# Shaping an antibody Fv against Group-specific protein

A phenylalanine stands out in a loop of Group-specific protein, offering an aromatic ring in a mostly polar site. Elsewhere in the site are a helix bearing lysine, histidine and arginine, a glycine-rich turn, and a loop of mixed charge. We follow an antibody Fv as substitutions are tried against this surface. All structures are computed, and every effect on binding is a model's judgment of the predicted interface rather than a measurement.

Target sequence, possibly one domain of the protein: MNFYIASGFQNKHLVRSVANELKHAGWHHTYDWTKNERAANEEQLREIGQAEQNAVKEADVFLLILDGGNGSHTEFGMAIALEKTIYVYHAGNPLQTTFYHLPEINIFEGDVAEFASYVINHVK

Starting design: VH: QVQLVQSGAEVKKPGESVKVSCKASGYLLAAHLTHWVRQAPGQGLEWMGWINLLEDEIQYNEKFKGRVTITADKSTSTAYMELSSLRSEDTAVYYCARLSDDSAYWGQGTTVTVSS VL: DIQMTQSPSSLSASVGDRVTITCKASQNIYDYLAWYQQKPGKAPKLLISSASTLQSGVPSRFSGSGSGTDFTLTISSLQPEDFATYFCQQNWDFPLTFGQGTKVEIK

Here is the predicted structure of the unmutated complex.
């Protein structure tokens, strides 16, 4: 399984923890944006944006760890349009957009430490 | 040629506020997290927070919540940190920094002295 | 918050000595650990990232090792310019936290 995780940067440790569990299960992390090192100019920003777009396209499973920012919601929209398998971790913050309420969106409200195993057990 | 240049030293009285500036050059300020870190005399480093202009996100160390405000101006490539309700224990060198897992760029530091 | 505990808090050494500084994290931080050098009146200088990756321009006498909770900075042959304070920093989670520092002094 190829996977991509979207979230806000304040959640970088959660992203890394979930990614490590999925990689332990043999899944492939398509792009690790938590390494935030690359842009000196607008051309390099475009390259990062293209890499993120491609990583979402290559993913079998799209994970969203709320709360996210503008980029993660943009990627969530791409994942919906591409008909990806989507899992959302929700810690009780209000769901602000109608798109979270689509029936194909799998929302998990449990302990964040259980999110990766929940995803693994529900995806084949 | 990444460079972070901070505003000059400040002397303040308890209860006042201080605003430190940090001008970035050699990179797009908006494309990276800008961190603020302070160091009291003879002490270790203490992380205060970061701003992410690309995502319109800010995170503060809870220790300073309510007293620290981090902002930035994309047009001038300048980040700011304002610390309010100053106390004598806020006497420190304040640094802005661009930090990642495998690189670090630091401003020269701004000495803030709080004395009555 | 992740606590970073350095040992020793200070040490005295001679030029040519092998120096070892340890850093312990209060929880698993994998290899998300950096080492900094700081001289008086200067900003910290990054020496090692990801526990063991030497930064460009840093002399090869510096090395880092460890993972999980226990990390070590080694200076294989101390030089006069190495007398400074050394800090570890975890980069696993926010708030970013630093060890209290180890001052390396002459003698």
């Amino acid at each position: 399984m190829n996977f991509y995780i979207a979230s806000g940067f304040q959640n970088k440790h959660l992203v890394r923890s979930v990614a490590n569990e999925l990689k332990h299960a043999g899944w492939h992390h398509t792009y690790d944006w938590t390494k935030n090192e690359r842009a000196a100019n607008e051309e390099q920003l475009r390259e990062i944006g293209q890499a993120e777009q491609n990583a979402v396209k290559e993913a079998d499973v799209f994970l969203l760890i709320l709360d996210g920012g503008n980029g993660s919601h943009t990627e969530f929209g791409m994942a919906i349009a591409l008909e990806k398998t989507i899992y959302v971790y929700h810690a009780g913050n209000p769901l602000q957009t109608t798109f979270y309420h689509l029936p194909e969106i799998n929302i998990f409200e449990g302990d964040v430490a259980e999110f990766a195993s929940y995803v693994i057990n529900h995806v084949k | 040629q990444v460079q972070l240049v901070q505003s000059g030293a400040e002397v303040k009285k308890p209860g006042e506020s201080v605003k430190v500036s940090c001008k970035a050059s050699g990179y797009l300020l908006a494309a990276h997290l800008t961190h603020w870190v302070r160091q009291a005399p003879g002490q270790g480093l203490e992380w205060m927070g970061w701003i992410n202009l690309l995502e319109d996100e800010i995170q503060y160390n809870e220790k300073f919540k309510g007293r620290v405000t981090i902002t930035a101006d994309k047009s001038t490539s300048t980040a700011y940190m304002e610390l309010s309700s100053l106390r004598s224990e806020d006497t420190a060198v304040y640094y802005c920094a661009r930090l990642s897992d495998d690189s670090a760029y630091w401003g020269q530091g701004t000495t803030v002295t709080v004395s009555s | 918050d992740i606590q970073m505990t350095q040992s020793p808090s200070s040490l005295s050494a001679s030029v040519g000595d092998r120096v070892t500084i340890t850093c312990k994290a209060s929880q698993n931080i994998y290899d998300y650990l950096a080492w900094y050098q700081q001289k008086p009146g200067k900003a910290p200088k990054l020496l090692i990232s990801s526990a063991s990756t030497l930064q460009s321009g840093v002399p090869s006498r510096f090395s880092g090792s460890g993972s999980g909770t226990d990390f070590t900075l080694t200076i294989s042959s101390l030089q006069p310019e190495d007398f400074a304070t050394y800090f570890c920093q975890q980069n696993w989670d926010f708030p970013l936290t630093f060890g209290q520092g180890t001052k390396v002094e002459i003698k």

Binder residues carry the label VH or VL, and unlabelled residues belong to the target. Numbering is sequential along each chain and follows no antibody scheme. Each variant is built on and compared with the running best, initially the starting design.

## The H13–R16 helix and E37

The first variant combines VL Y32L in CDR-L1 with VL D93N in CDR-L3 and is, by the model, about as likely to bind as the start. Leucine rests against R16 as the tyrosine does, and asparagine preserves the aspartate's hydrogen bond and packing with H13. Neither the ring nor the negative charge appears essential to these contacts. The starting design stays in place.

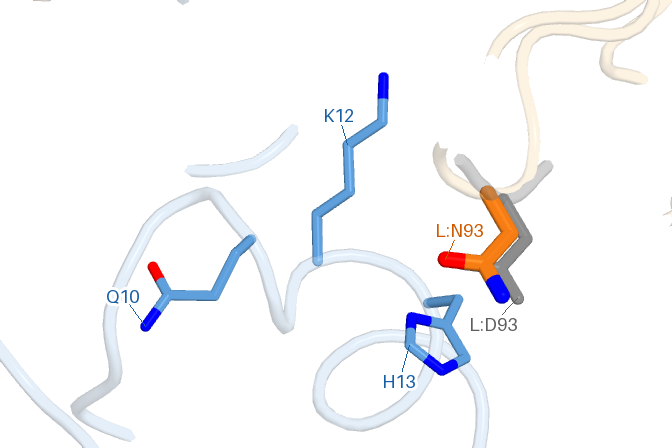
VL D93N beside target Q10, K12 and H13, with the old side chain gray, the new one orange and target residues blue. Dashes in these pictures mark polar contacts in a single prediction; the text counts only contacts that most of the models share.

VH S100N and VH D102S, both in CDR-H3, leave the modelled likelihood of binding about the same. VH S100 hydrogen-bonds to E37, while VH D102 puts a negative charge near that same acid. Their replacements only graze E37, so the lost bond may offset the relief from repulsion. Neither is kept.

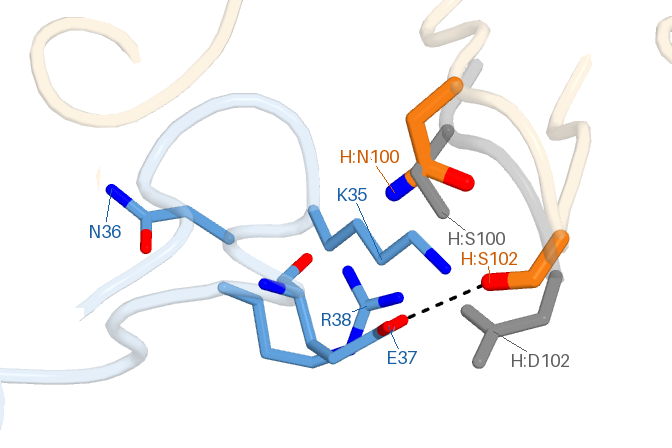
VH S100N and VH D102S with target K35, N36, E37 and R38.

## F9 and the surrounding loops

With VH L33V alone, in CDR-H1, the model finds binding about equally likely. The shorter valine still lies against F9, suggesting that either aliphatic side chain can meet the ring. Elsewhere, VH Y27 gains contact with A40 and VH E57 loses its hydrogen bond to G69, among other shifts. The leucine stays.

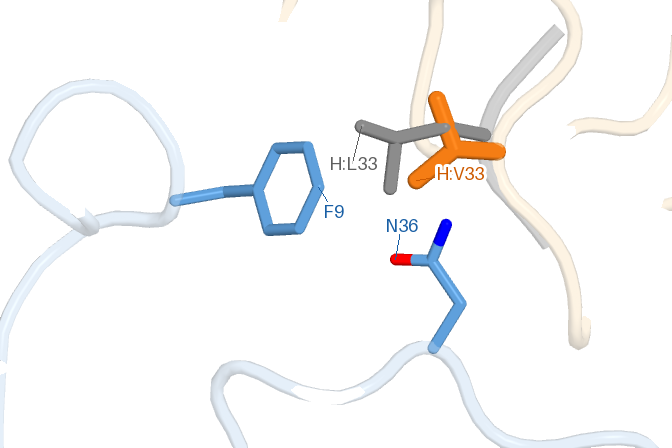
VH L33V with target F9 and N36.

Pairing VH L33P with VL D93E makes the Fv far less likely to bind, by the model. The original residues contact F9 and H13 respectively, but the variant cannot be placed reliably on the target, so its contacts are unknown. Proline restricts the backbone and removes an amide hydrogen, making it the more plausible culprit, though this pair does not isolate it. The variant is dropped.

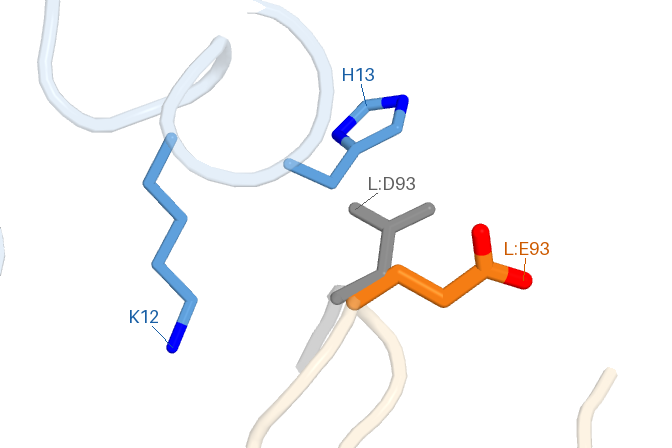
VL D93E with target K12 and H13.

Next come VH E55R in CDR-H2 and VH D102F, and predicted binding becomes far less likely. In the running best, VH E55 hydrogen-bonds to the backbone of N70 and G71, while VH D102 lies near E37. The variant yields no trustworthy arrangement to compare. Backbone amides at the start of a helix generally welcome a carboxylate, which arginine cannot mimic, but the bulky phenylalanine may also contribute. Both are discarded.

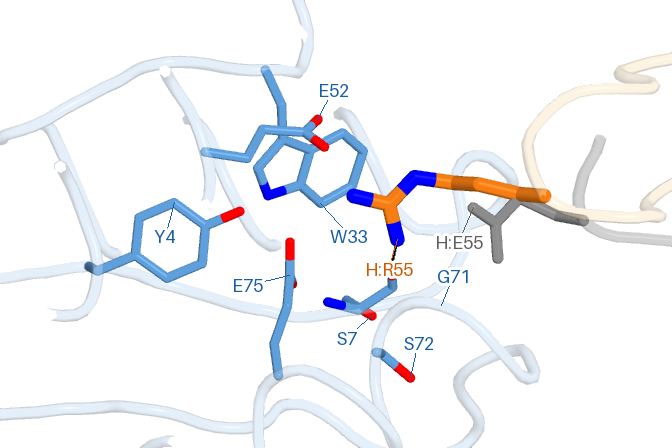
VH E55R among target residues including S7, E52, G71, S72 and E75.

VH H32F in CDR-H1 and VH D56N in CDR-H2 give a variant that the model considers about as likely to bind as the running best. The histidine touches A39 and hydrogen-bonds to its backbone, whereas phenylalanine lies along E37, R38 and A39. Broader packing may compensate for the missing bond. VH position 56 only brushes N70 with either side chain, and the pair is not retained.

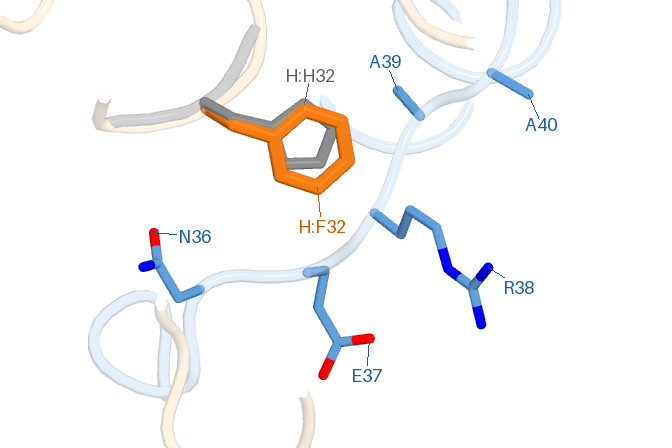
VH H32F with target N36 through A40.

The model rates VH G26F in CDR-H1, together with VL F94V in CDR-L3, as far less likely to bind. Beforehand, the glycine scarcely reaches A40, while VL F94 sits against F9, Q10 and K12. Afterward, the Fv's position is uncertain. Valine may be too small to replace the ring, or the loss of glycine may strain CDR-H1. The starting design remains the running best.

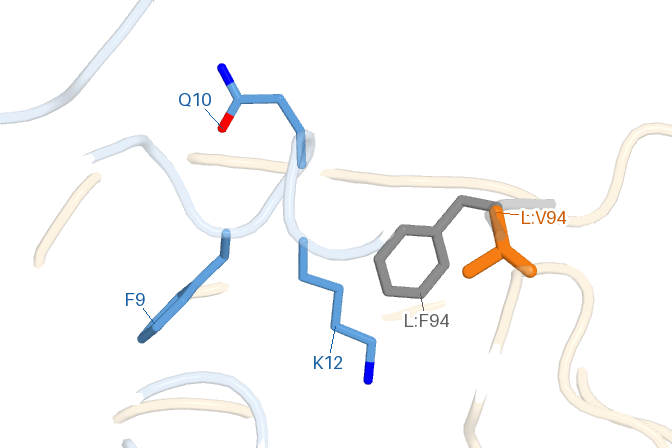
VL F94V with target F9, Q10 and K12.

VH N52L, a single substitution in CDR-H2, is more likely to bind, by the model. Asparagine hardly meets F9, but leucine packs against it. The likely reason for the gain is that a nonpolar side chain covers an aromatic ring better than an amide does.

Other contacts adjust too. VH E57 gains packing with G8 but loses its bond to G69, VH D102 no longer sits close to E37, and VL F94 gives up contact with F9. VH N52L is carried forward in the new running best.

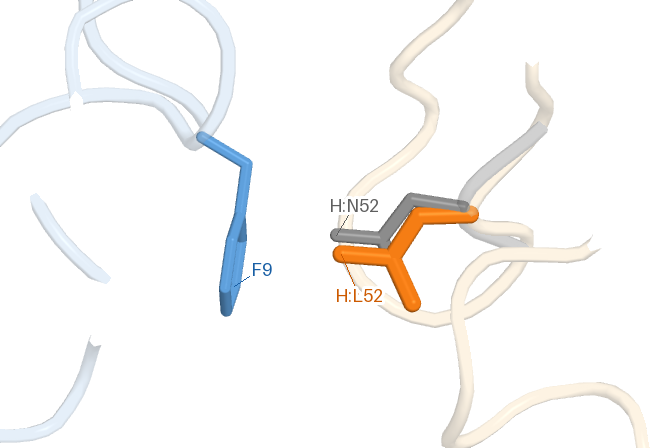
VH N52L with target F9.

## The K12–R16 face and the A39–L45 stretch

Adding VH D101N in CDR-H3 and VL F94Y makes binding far less likely in the model's estimate. The aspartate forms a salt bridge with R16, and the phenylalanine lies against Q10 and K12. No dependable complex emerges for their replacements. Neutralizing the acid removes a charge attraction, while tyrosine's hydroxyl needs both room and a partner, so either could be costly. Neither is carried forward.

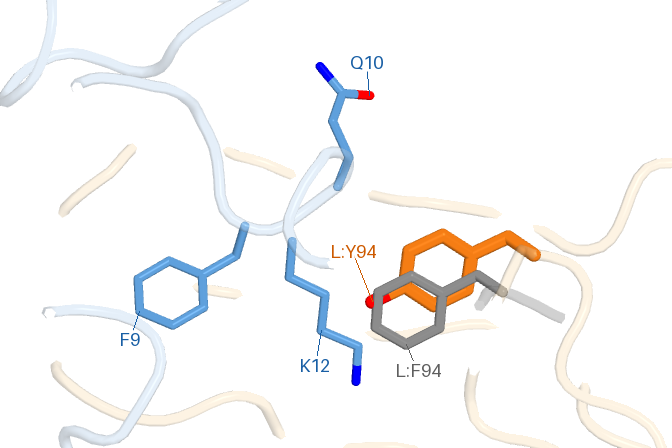
VL F94Y with target F9, Q10 and K12.

A variant with VH L28K in CDR-H1 and VL Y32S is less likely to bind, by the model. Lysine keeps the leucine's contacts with A40 and N41 and forms a salt bridge with E42, but loses L45. Serine largely gives up the tyrosine's contact with R16. The new charge pair apparently cannot make up for the lost packing, though the cost cannot be assigned to one site. The running best is unchanged.

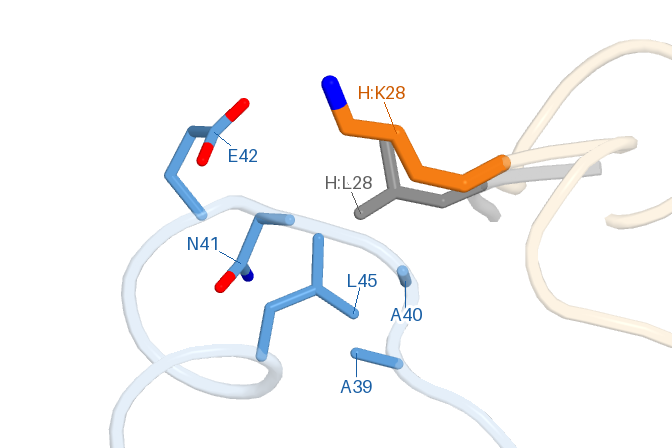
VH L28K with target A39, A40, N41, E42 and L45.

With VL Y32W and VL F94G, the model judges the Fv less likely to bind. Tryptophan maintains contact with R16, whereas glycine loses Q10 and only skims K12. VH E55 gains a backbone hydrogen bond to N70, which does not rescue the variant. Removal of the VL F94 ring is the more evident explanation, although tryptophan is not tested alone. The pair is set aside.

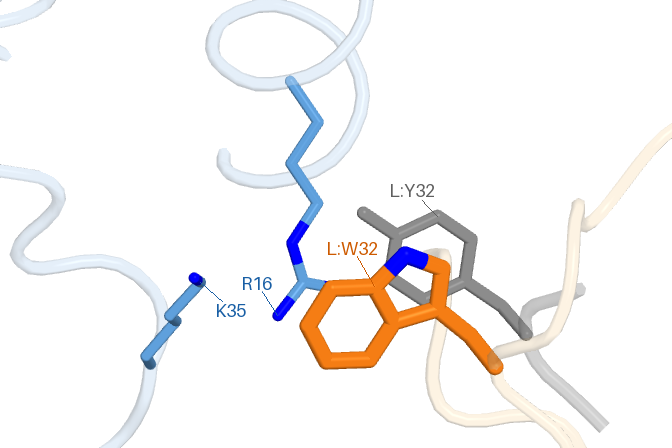
VL Y32W with target R16 and K35.

VH L28I and VL D93E together make the design more likely to bind, by the model. Isoleucine retains packing with N41, E42 and L45, gives up A40, and forms a main-chain hydrogen bond with A39. Its branching near the backbone may favor that loop geometry. Glutamate still touches H13 but lacks the aspartate's hydrogen bond, while neighboring VL W92 gains a backbone hydrogen bond to R16.

Both substitutions enter the running best, and neither can take sole credit. That VL D93E is tolerated here adds to the suspicion of proline in its earlier pairing.

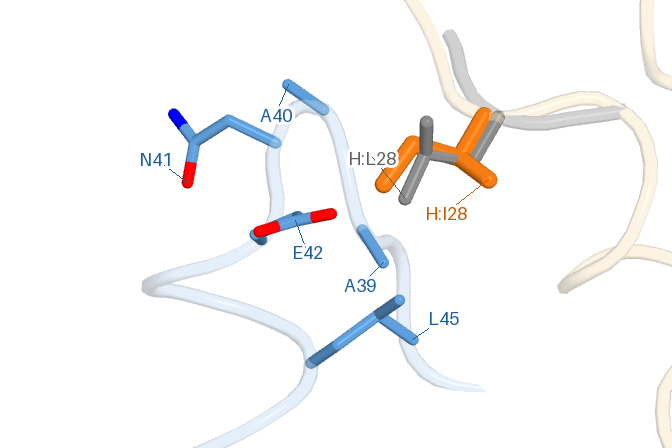
VH L28I with target A39, A40, N41, E42 and L45.

When VH D101N is paired with VL Y32R, predicted binding is less likely. In the running best, VH D101 now forms salt bridges with R16 and K35, and asparagine keeps only a hydrogen bond to R16. The new arginine replaces tyrosine's packing with a positive charge close to R16. Both changes plausibly worsen the charge match with this basic patch, and both are rejected.

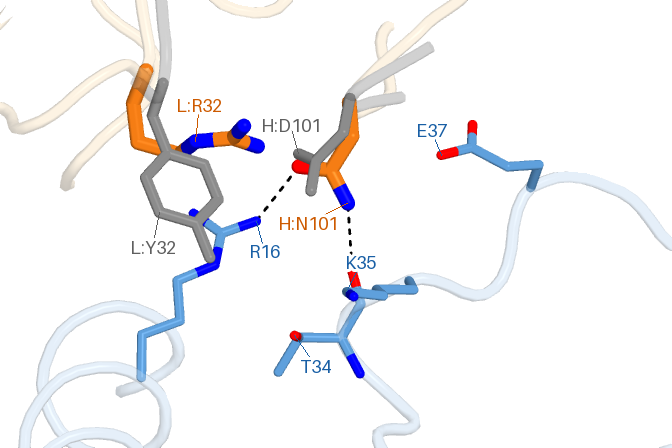
VH D101N and VL Y32R with target R16, T34, K35 and E37.

## R38 and the interface rim

VH R98V at the base of CDR-H3, combined with VL Y30T in CDR-L1, is about as likely to bind as the running best, by the model. Valine removes a positive charge near R38 but makes no lasting target contact itself. VH V2 and VH Y27 settle against R38, and VL position 30 remains at the fringe, near N20. Relieving the repulsion seems insufficient, at least in this pairing, and neither substitution is kept.

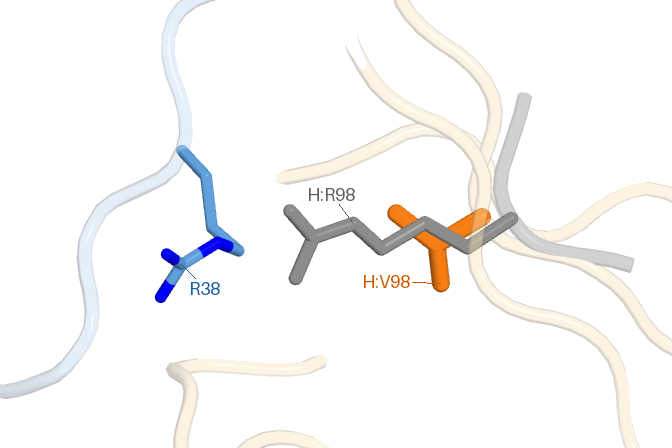
VH R98V with target R38.

For VL T53S in CDR-L2, the modelled chance of binding is essentially unchanged. Neither threonine nor serine consistently reaches the target, so removing a methyl group here probably has little to act on. The threonine stays.

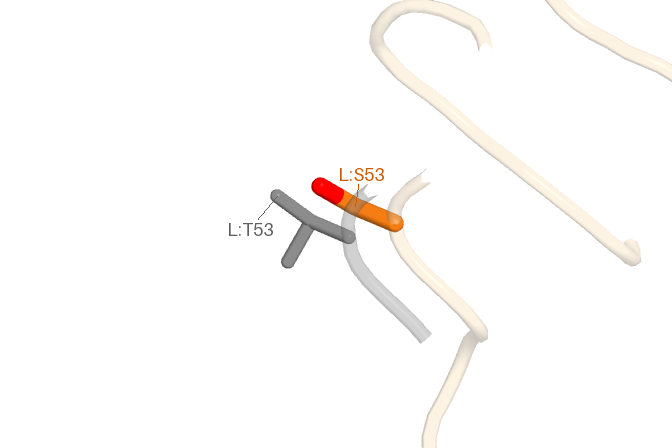
VL T53S, with no target residue close enough to be drawn.

VH R98N with VL I29V in CDR-L1 produces an Fv that is more likely to bind, by the model. Where arginine sets like charge beside R38, asparagine hydrogen-bonds to it. VH S103 also gains a hydrogen bond to R38, and VH Y27 packs against it. Meanwhile, VH A31 takes over the L45 contact from VH I28, and VL N91 and VL W92 lose their backbone bonds to R16.

Comparison with VH R98V suggests that giving R38 a polar partner matters beyond removing the repulsion. VL position 29 has no persistent target contact before or after, but an indirect contribution remains possible. Both substitutions are carried forward.

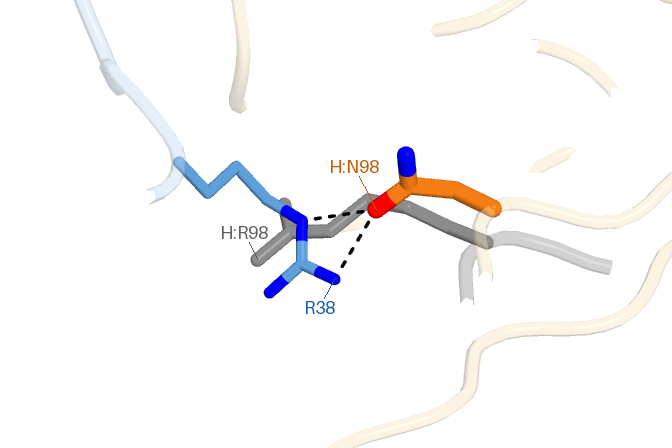
VH R98N with target R38.

## The whole interface

The best design overall carries VH L28I, VH N52L, VH R98N, VL I29V and VL D93E. By the model, it is far more likely to bind than the start, and its interface is predicted with confidence.

Final design: VH: QVQLVQSGAEVKKPGESVKVSCKASGYILAAHLTHWVRQAPGQGLEWMGWILLLEDEIQYNEKFKGRVTITADKSTSTAYMELSSLRSEDTAVYYCANLSDDSAYWGQGTTVTVSS VL: DIQMTQSPSSLSASVGDRVTITCKASQNVYDYLAWYQQKPGKAPKLLISSASTLQSGVPSRFSGSGSGTDFTLTISSLQPEDFATYFCQQNWEFPLTFGQGTKVEIK

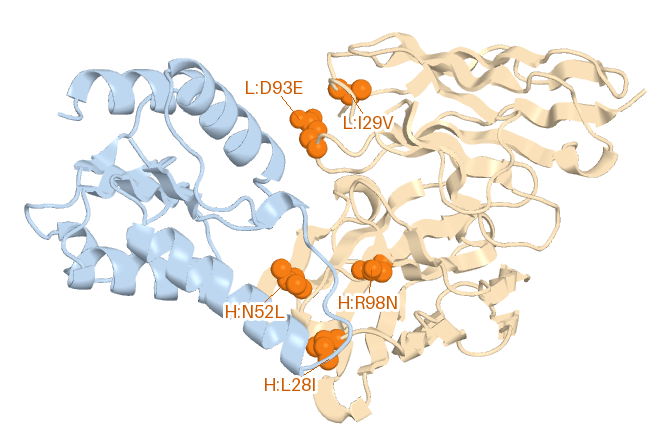
The whole final complex, with the target pale blue, the binder pale orange and side chains that differ from the start shown as orange spheres.

The predictions favor nonpolar cover for F9, supplied by VH L33, VH W50 and VH L52. The last of these is the only gain traced to a single substitution. Along A39–L45, they favor an aliphatic residue at VH 28, with isoleucine doing best in the company of VL E93. The target's arginines call for different partners: R16 is served by acidic VH D101 and packing from VL Y32 and VL W92, while R38 takes neutral hydrogen bonds from VH N98 and VH S103, with aromatic rings alongside.

The predictions also favor keeping VH E55 at the N70–G71 backbone and VL F94 against Q10 and K12, since every variant replacing either fares worse. They argue against proline at VH 33, lysine at VH 28, neutralizing VH D101, and a very small or positive side chain at VL 32. Each of these cautions comes from paired substitutions, so the blame on any one position remains an inference.